Scientist: The target is thioredoxin from Coprinus comatus. The site mixes prolines and other nonpolar residues with charged side chains and exposed backbone. How does a nanobody cover the greasy parts while satisfying polar groups that would otherwise bond to water?

The target sequence is: MVQVISNLDEFNKLTNSGKIIIIDFWATWCGPCRVISPIFEKFSEKYGANNIVFAKVDVDTASDISEEAKIRAMPTFQVYKDGQKIDELVGANPTALESLVQKSLA

The starting nanobody is: EVQLVESGGRLVRTGGSLRLSCAASGSVSSINLMGWFRQAPGKEREVVALIDAAPGTPWHADFVKGRFTISRDNAKNTVYLQMNSLKPEDTAVYYCAAVDLARGKAYWGQGTQVTVSS

Predicted structure:
């Protein structure tokens, strides 16, 4: 299950939770996002665990988050631990995305 | 502009096989990813398989578990979905998709109907 993050307070709470947070930054106008986001959802089901949260941010409705995360291209996937970005993937590549997720499990 | 034309959908029996094709035309040189989604009546569209243009690495959804194989012919700008051991739950409209990441665009075909009878 992919959790929606709607505002900066939720973002800060989640990314500082002590869990690994993997975030899909997307927009409705982003064609590639609509292709890759379903795969991210499948990964949340396959790789989800108590210490890992899969989340998503709509960059248009939560612009404060996208500015904080310095999002410059869509889609972007970021991994957070203890308030810090520890990994990032820009683009719509399912194999690279799966590798990002698997690496975060280690 | 990219146009996608699917073909190959038809009625088959449970346990049967079918090969879908999707030919891309137009401004195809910048396509980075192609593949297949499906939508059954009353359900949301779901990803089946995708393949990147280089190096051509396939990705398959778990629910097809080696029954389906995506492949790509770069010379023809065509992707295929080989569908084996078909089940009634595979009945759906299968849509081809293509991604041009540099232009921020995705393209979709009109769909081809696959029906698997028991």
């Amino acid at each position: 299950m992919v959790q929606v993050i709607s505002n900066l307070d939720e973002f800060n709470k989640l990314t500082n939770s002590g869990k690994i947070i993997i975030i899909d930054f997307w927009a409705t106008w982003c064609g590639p996002c609509r292709v890759i986001s379903p795969i991210f959802e499948k990964f949340s089901e396959k790789y989800g665990a108590n210490n890992i949260v899969f989340a998503k941010v709509d960059v248009d409705t939560a612009s404060d988050i996208s500015e904080e995360a310095k999002i410059r291209a869509m889609p972007t996937f970021q991994v957070y631990k203890d308030g810090q970005k520890i990994d990032e993937l820009v683009g719509a590549n399912p194999t690279a995305l799966e590798s990002l997720v698997q690496k975060s499990l280690a | 502009e990219v146009q996608l034309v699917e073909s190959g959908g038809r009625l088959v029996r449970t346990g049967g096989s079918l090969r879908l094709s999707c030919a891309a035309s137009g401004s195809v040189s910048s396509i980075n990813l192609m593949g297949w989604f499906r939508q059954a009546p009353g359900k949301e569209r779901e990803v089946v398989a995708l393949i990147d243009a280089a190096p051509g690495t396939p990705w398959h959804a778990d629910f097809v578990k080696g029954r389906f194989t995506i492949s790509r012919d770069n010379a023809k700008n065509t992707v295929y979905l080989q569908m084996n051991s078909l089940k009634p739950e595979d009945t759906a409209v299968y849509y081809c998709a293509a991604v041009d990441l540099a232009r921020g665009k995705a393209y979709w075909g009109q769909g081809t109907q696959v029906t698997v009878s028991s």

Colleague: All structures and outcomes here are computed predictions, untested by experiment. Numbering runs sequentially along each chain, not by an antibody scheme. Each mutant is built on, and compared with, the current lead, the best binder so far.

Scientist: What does phenylalanine in place of Leu33 do in CDR1? The leucine rests on target Pro94.

Colleague: It brings a large predicted loss, with no reliable binding pose. The ring may be too bulky, but there are no contacts to confirm that.

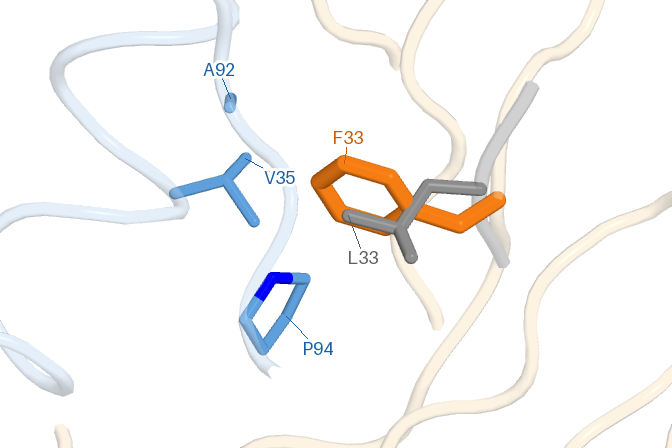
Phenylalanine (orange) in place of binder Leu33 (gray), with target Val35, Ala92 and Pro94 (blue). Each close-up shows one of several predicted models, with close polar atoms joined by dashes; the discussion ignores those that don't recur across predictions.

Scientist: And valine in place of Lys105, a CDR3 residue that grazes target Pro32?

Colleague: That is expected to hurt. Valine only brushes target Gly31 and Pro32, while the framework loses its packing on target Pro38 and its salt bridge to target Lys42. The binder may have shifted.

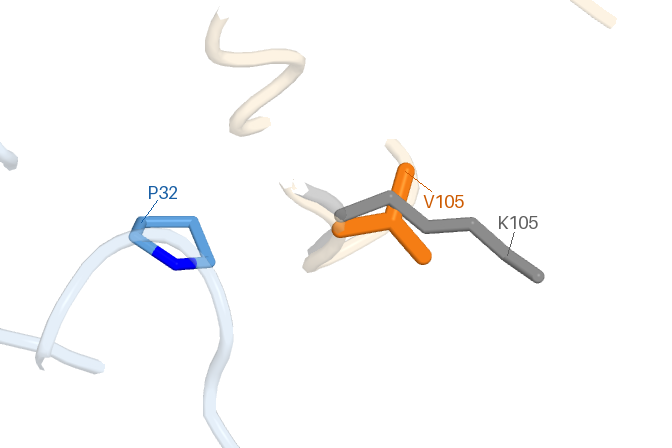
Valine in place of Lys105, with target Pro32.

Scientist: In CDR2, Thr57 lies against target Thr95. What about asparagine in its place?

Colleague: The prediction is essentially unchanged, so the starting design stays. Asparagine hardly reaches that threonine, suggesting the contact matters little.

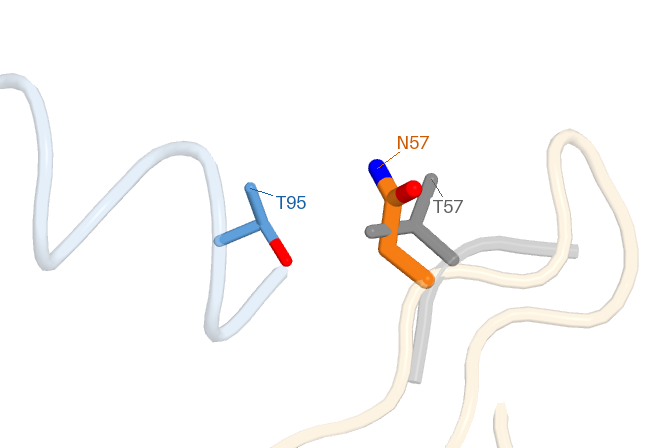
Asparagine in place of Thr57, with target Thr95.

Scientist: What about lysine in place of Gly104, which skims target Gly31 and Pro32 from CDR3?

Colleague: It performs about equally in silico and is not kept. It meets target Trp29 and makes a backbone-to-backbone hydrogen bond with target Gly31, but packing lost elsewhere may offset that.

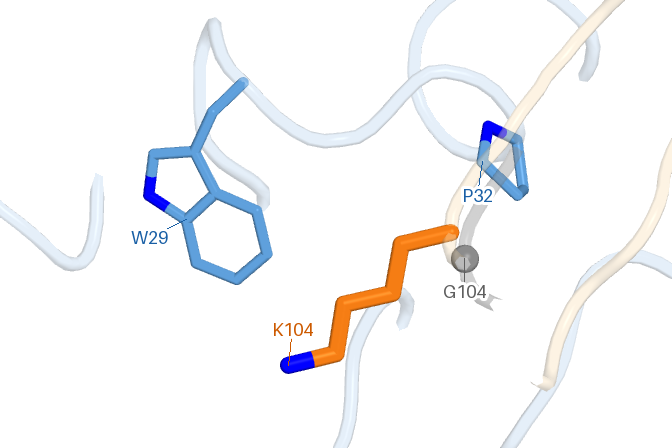
Lysine in place of Gly104, with target Trp29 and Pro32.

Scientist: Leu101, also in CDR3, touches target Pro32 and Gly91. What happens with glutamate in its place?

Colleague: That mutant is predicted to bind better and becomes the current lead. Glutamate stays against target Gly91 and hydrogen-bonds to the backbone of target Ala92, while binder Gly104 gains a backbone bond to target Gly31. A polar tip probably suits this exposed backbone, to which leucine's side chain cannot bond.

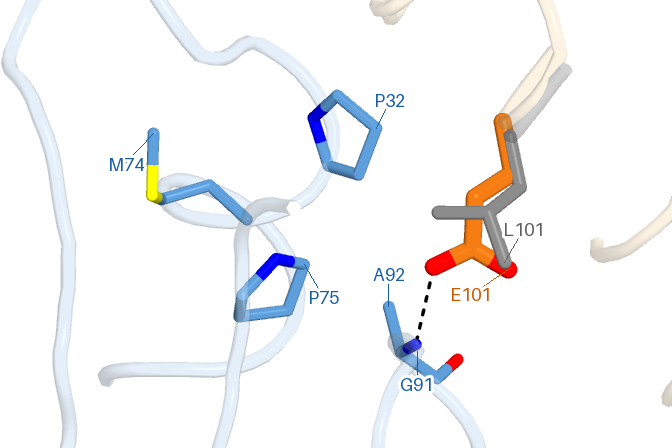
Glutamate in place of Leu101, with target Pro32, Gly91 and Ala92.

Scientist: And phenylalanine in place of that Glu101, with its bond to target Ala92?

Colleague: It underperforms in silico, so glutamate stays. The ring lies against target Pro75, Val90 and Gly91, but that packing apparently cannot repay the lost hydrogen bond.

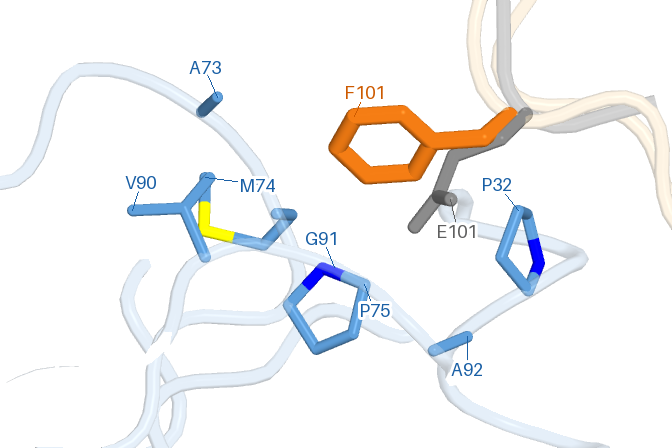
Phenylalanine in place of Glu101, with target Pro75, Val90, Gly91 and Ala92.

Scientist: What of leucine in place of Lys105, now lightly touching target Gly31 and Pro32?

Colleague: No real change is predicted, and lysine remains. Leucine is just as peripheral. These faint contacts don't explain why valine fares worse in the starting design.

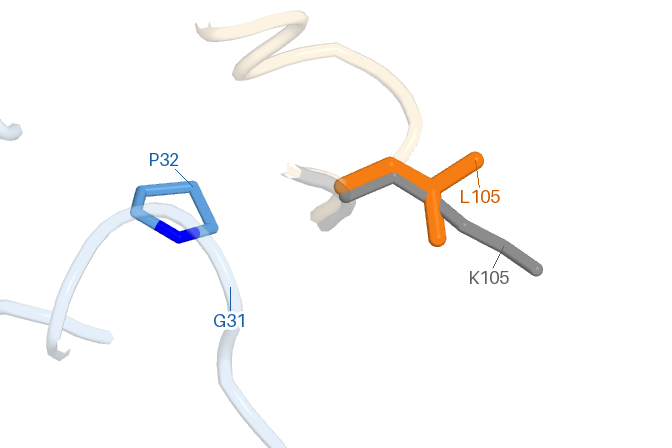
Leucine in place of Lys105, with target Gly31 and Pro32.

Scientist: Asp52 in CDR2 hydrogen-bonds to target Asn93. How does glutamate do in its place?

Colleague: It is predicted to bind worse. The bond survives, but binder Leu50 leaves target Ile39, and binder Asp62 approaches the like-charged target Glu98. Accommodating the longer side chain may displace its neighbors.

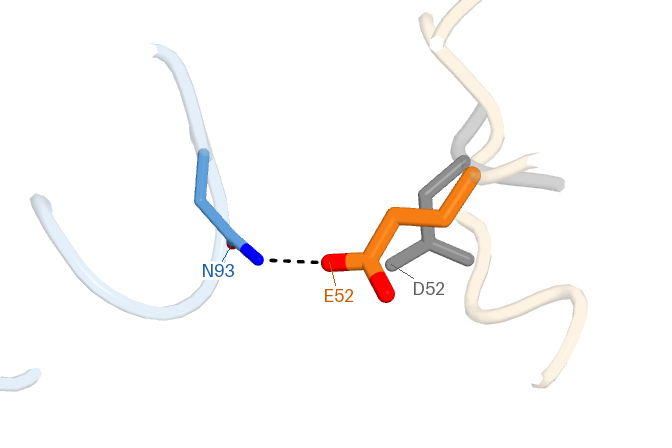
Glutamate in place of Asp52, with target Asn93.

Scientist: And tyrosine in place of Val99, the CDR3 residue sitting on target Pro32 and Val35?

Colleague: The predicted loss is large, and no dependable pose emerges. Valine probably occupies a space too tight for an aromatic ring.

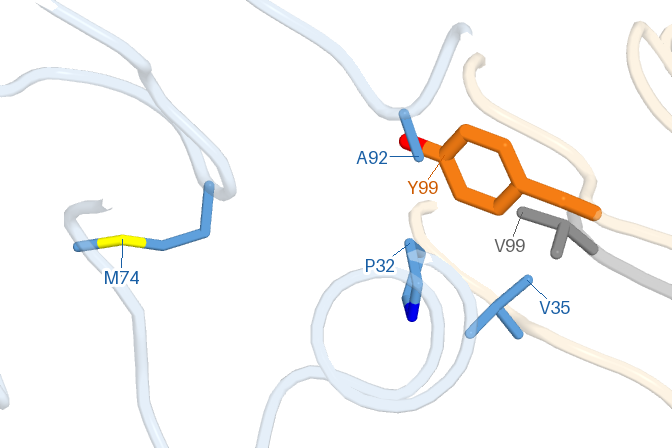
Tyrosine in place of Val99, with target Pro32, Val35, Met74 and Ala92.

Scientist: Ala106 in CDR3 contacts target Gly31. What does phenylalanine do in its place?

Colleague: It is expected to hurt badly. The binder cannot be placed with confidence, so crowding is only a plausible guess.

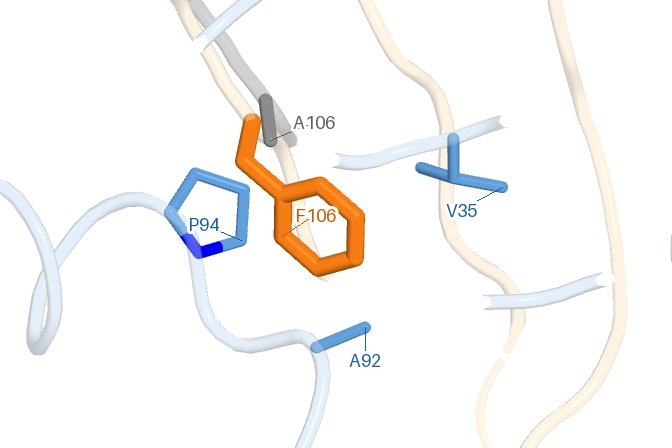
Phenylalanine in place of Ala106, with the old binder overlaid on the new pose and target Val35, Ala92 and Pro94.

Scientist: What about methionine in place of Gly104, whose backbone bonds to target Gly31?

Colleague: A slight predicted gain makes this the current lead. The bond persists, and the side chain reaches target Trp29, Cys30 and Met74. Flexible methionine probably covers nonpolar surface that glycine leaves open.

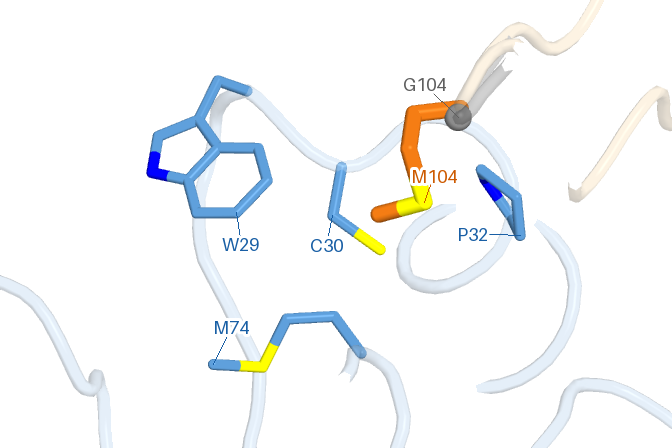
Methionine in place of Gly104, with target Trp29, Cys30 and Met74.

Scientist: And leucine in place of Met104, on that same patch?

Colleague: It slightly underperforms in silico, so methionine stays. Leucine keeps the backbone bond and touches target Trp29 and Pro32, but misses Cys30 and Met74, perhaps because its branched chain has less reach.

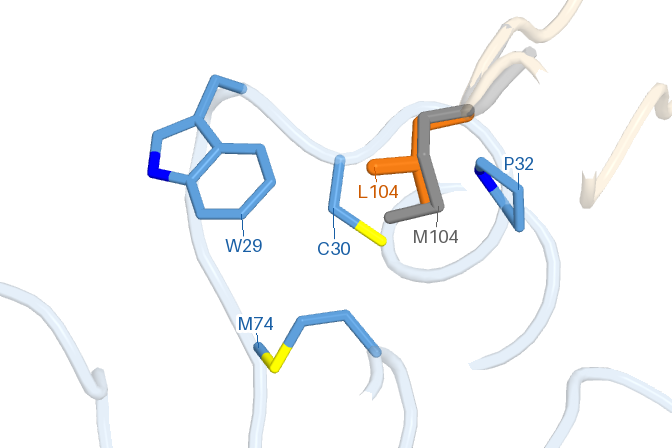
Leucine in place of Met104, with target Trp29, Cys30, Pro32 and Met74.

Scientist: Trp59 in CDR2 lies against target Ile39, Phe43 and Pro94 and hydrogen-bonds to target Glu98. What about alanine in its place?

Colleague: That mutant is predicted to bind far worse. Of those partners, alanine retains only Pro94, and hydrogen bonds from binder Asp52 and Met104 also vanish. The indole, with its broad face and NH donor, seems to anchor the interface.

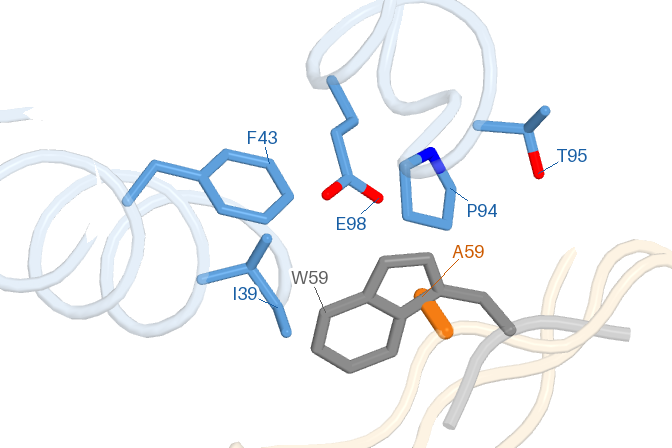
Alanine in place of Trp59, with target Ile39, Phe43, Pro94 and Glu98.

Scientist: What does glutamine in place of Glu101 do? The glutamate now touches target Pro32, Gly91 and Ala92, still bonding to that alanine's backbone.

Colleague: It is expected to help slightly and is carried forward. Glutamine bonds to the backbones of both target Met74 and Ala92, although binder Glu46 loses its salt bridge to target Lys42. The likely advantage is that an amide donates as well as accepts hydrogen bonds.

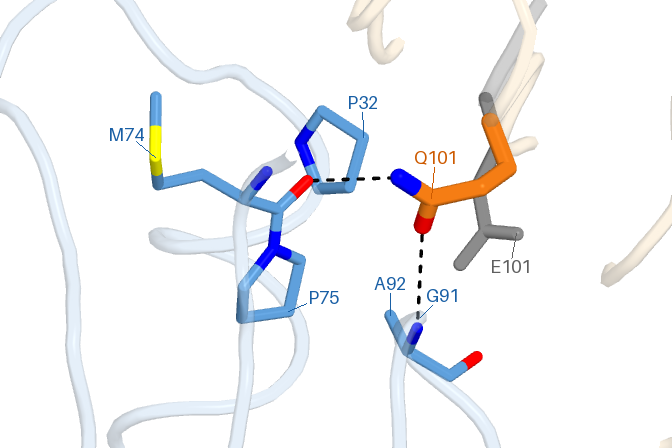
Glutamine in place of Glu101, with target Pro32, Met74 and Ala92.

Scientist: And tyrosine in place of Met104, which now rests on target Trp29 and Met74?

Colleague: It outperforms the current lead in silico and takes over. Tyrosine contacts target Trp29, Cys30, Pro32 and Met74, keeps the backbone bond to target Gly31, and adds a hydrogen bond to the backbone of target Met74. A ring tipped with a hydroxyl seems to serve both sides of this patch's chemistry.

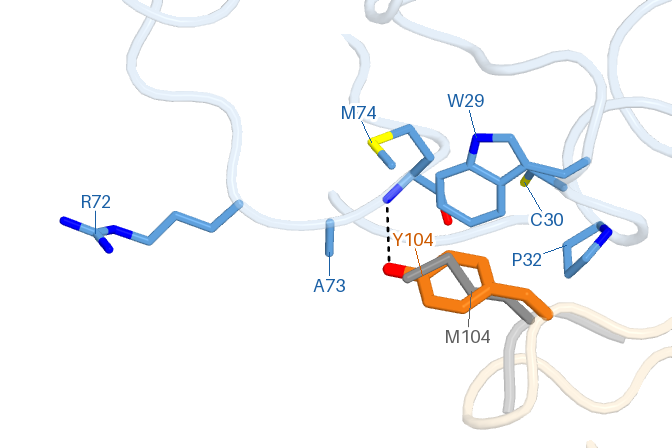
Tyrosine in place of Met104, with target Trp29, Cys30, Pro32 and Met74.

Scientist: How about threonine in place of Ala106, against target Gly31?

Colleague: The replacement is predicted to be neutral, and alanine stays. Threonine bonds to that glycine's backbone and touches target Val35, but binder Val47 and Leu50 lose some packing, which may cancel the benefit.

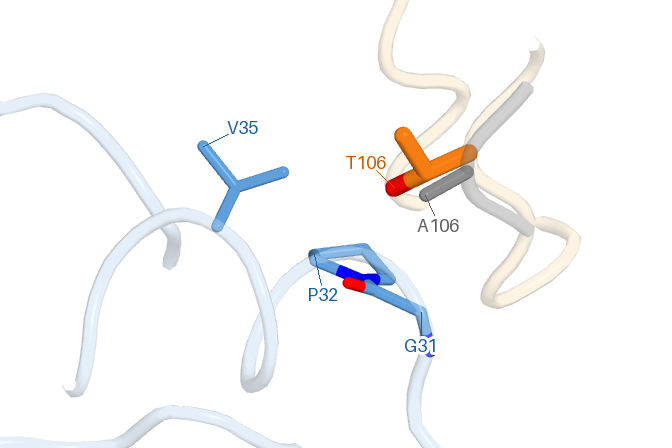
Threonine in place of Ala106, with target Gly31, Pro32 and Val35.

Scientist: And phenylalanine in place of Val99, on target Pro32 and Val35?

Colleague: That gives a large predicted loss. The ring touches the same residues, but binder Val47, Leu50 and Thr57 lose contact with target Lys42, Ile39 and Thr95, respectively. Its bulk may wedge the surfaces apart, which would fit the result with tyrosine there.

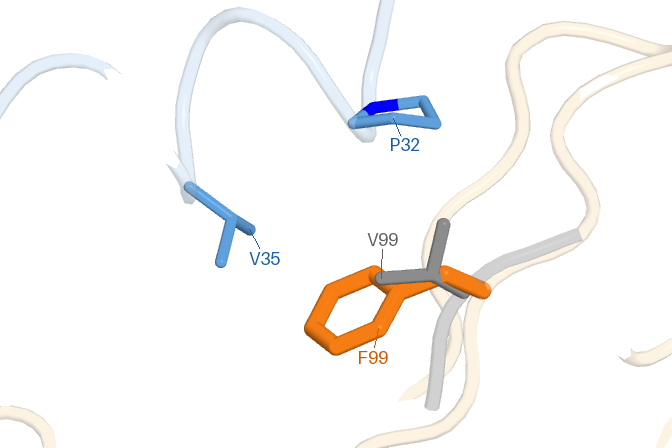
Phenylalanine in place of Val99, with target Pro32 and Val35.

Scientist: Which design comes out best overall?

Colleague: The one with glutamine in place of Leu101 and tyrosine in place of Gly104. It is predicted to bind far better than the starting design, with a confidently modelled interface.

Its sequence is: EVQLVESGGRLVRTGGSLRLSCAASGSVSSINLMGWFRQAPGKEREVVALIDAAPGTPWHADFVKGRFTISRDNAKNTVYLQMNSLKPEDTAVYYCAAVDQARYKAYWGQGTQVTVSS

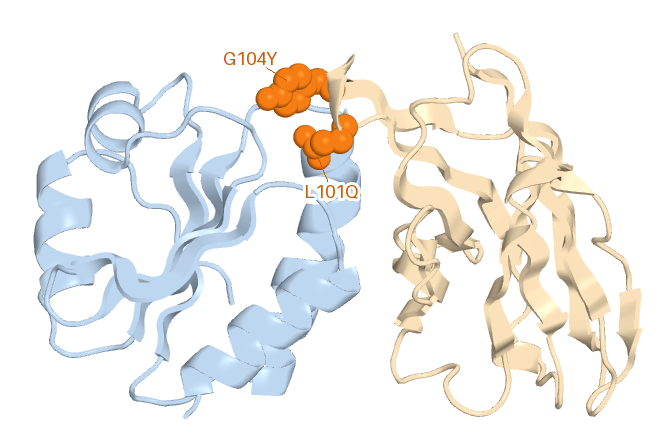
The final complex, with the target pale blue, the binder pale orange, and binder Gln101 and Tyr104 as orange spheres.

Scientist: So what does this target want from a binder?

Colleague: The predictions favor nonpolar packing combined with hydrogen bonds to the target's backbone. At binder position 104, that means tyrosine reaching across target Trp29 to Met74. At 101, it means a polar side chain, with an amide slightly preferred, bonding to target Met74 and Ala92.

They also favor keeping binder Trp59 over target Ile39, Phe43 and Pro94, the short Asp52 beside target Asn93, and the aliphatic Leu33 and Val99 against the target's prolines. Binder position 106 suits something small, while the replacements at 57 and 105 offer no predicted gain.

The things to avoid are aromatic rings at binder positions 33, 99 and 106, a purely nonpolar side chain at 101, lengthening Asp52, and cutting back Trp59. A new contact appears to pay only when the rest of the interface stays largely seated.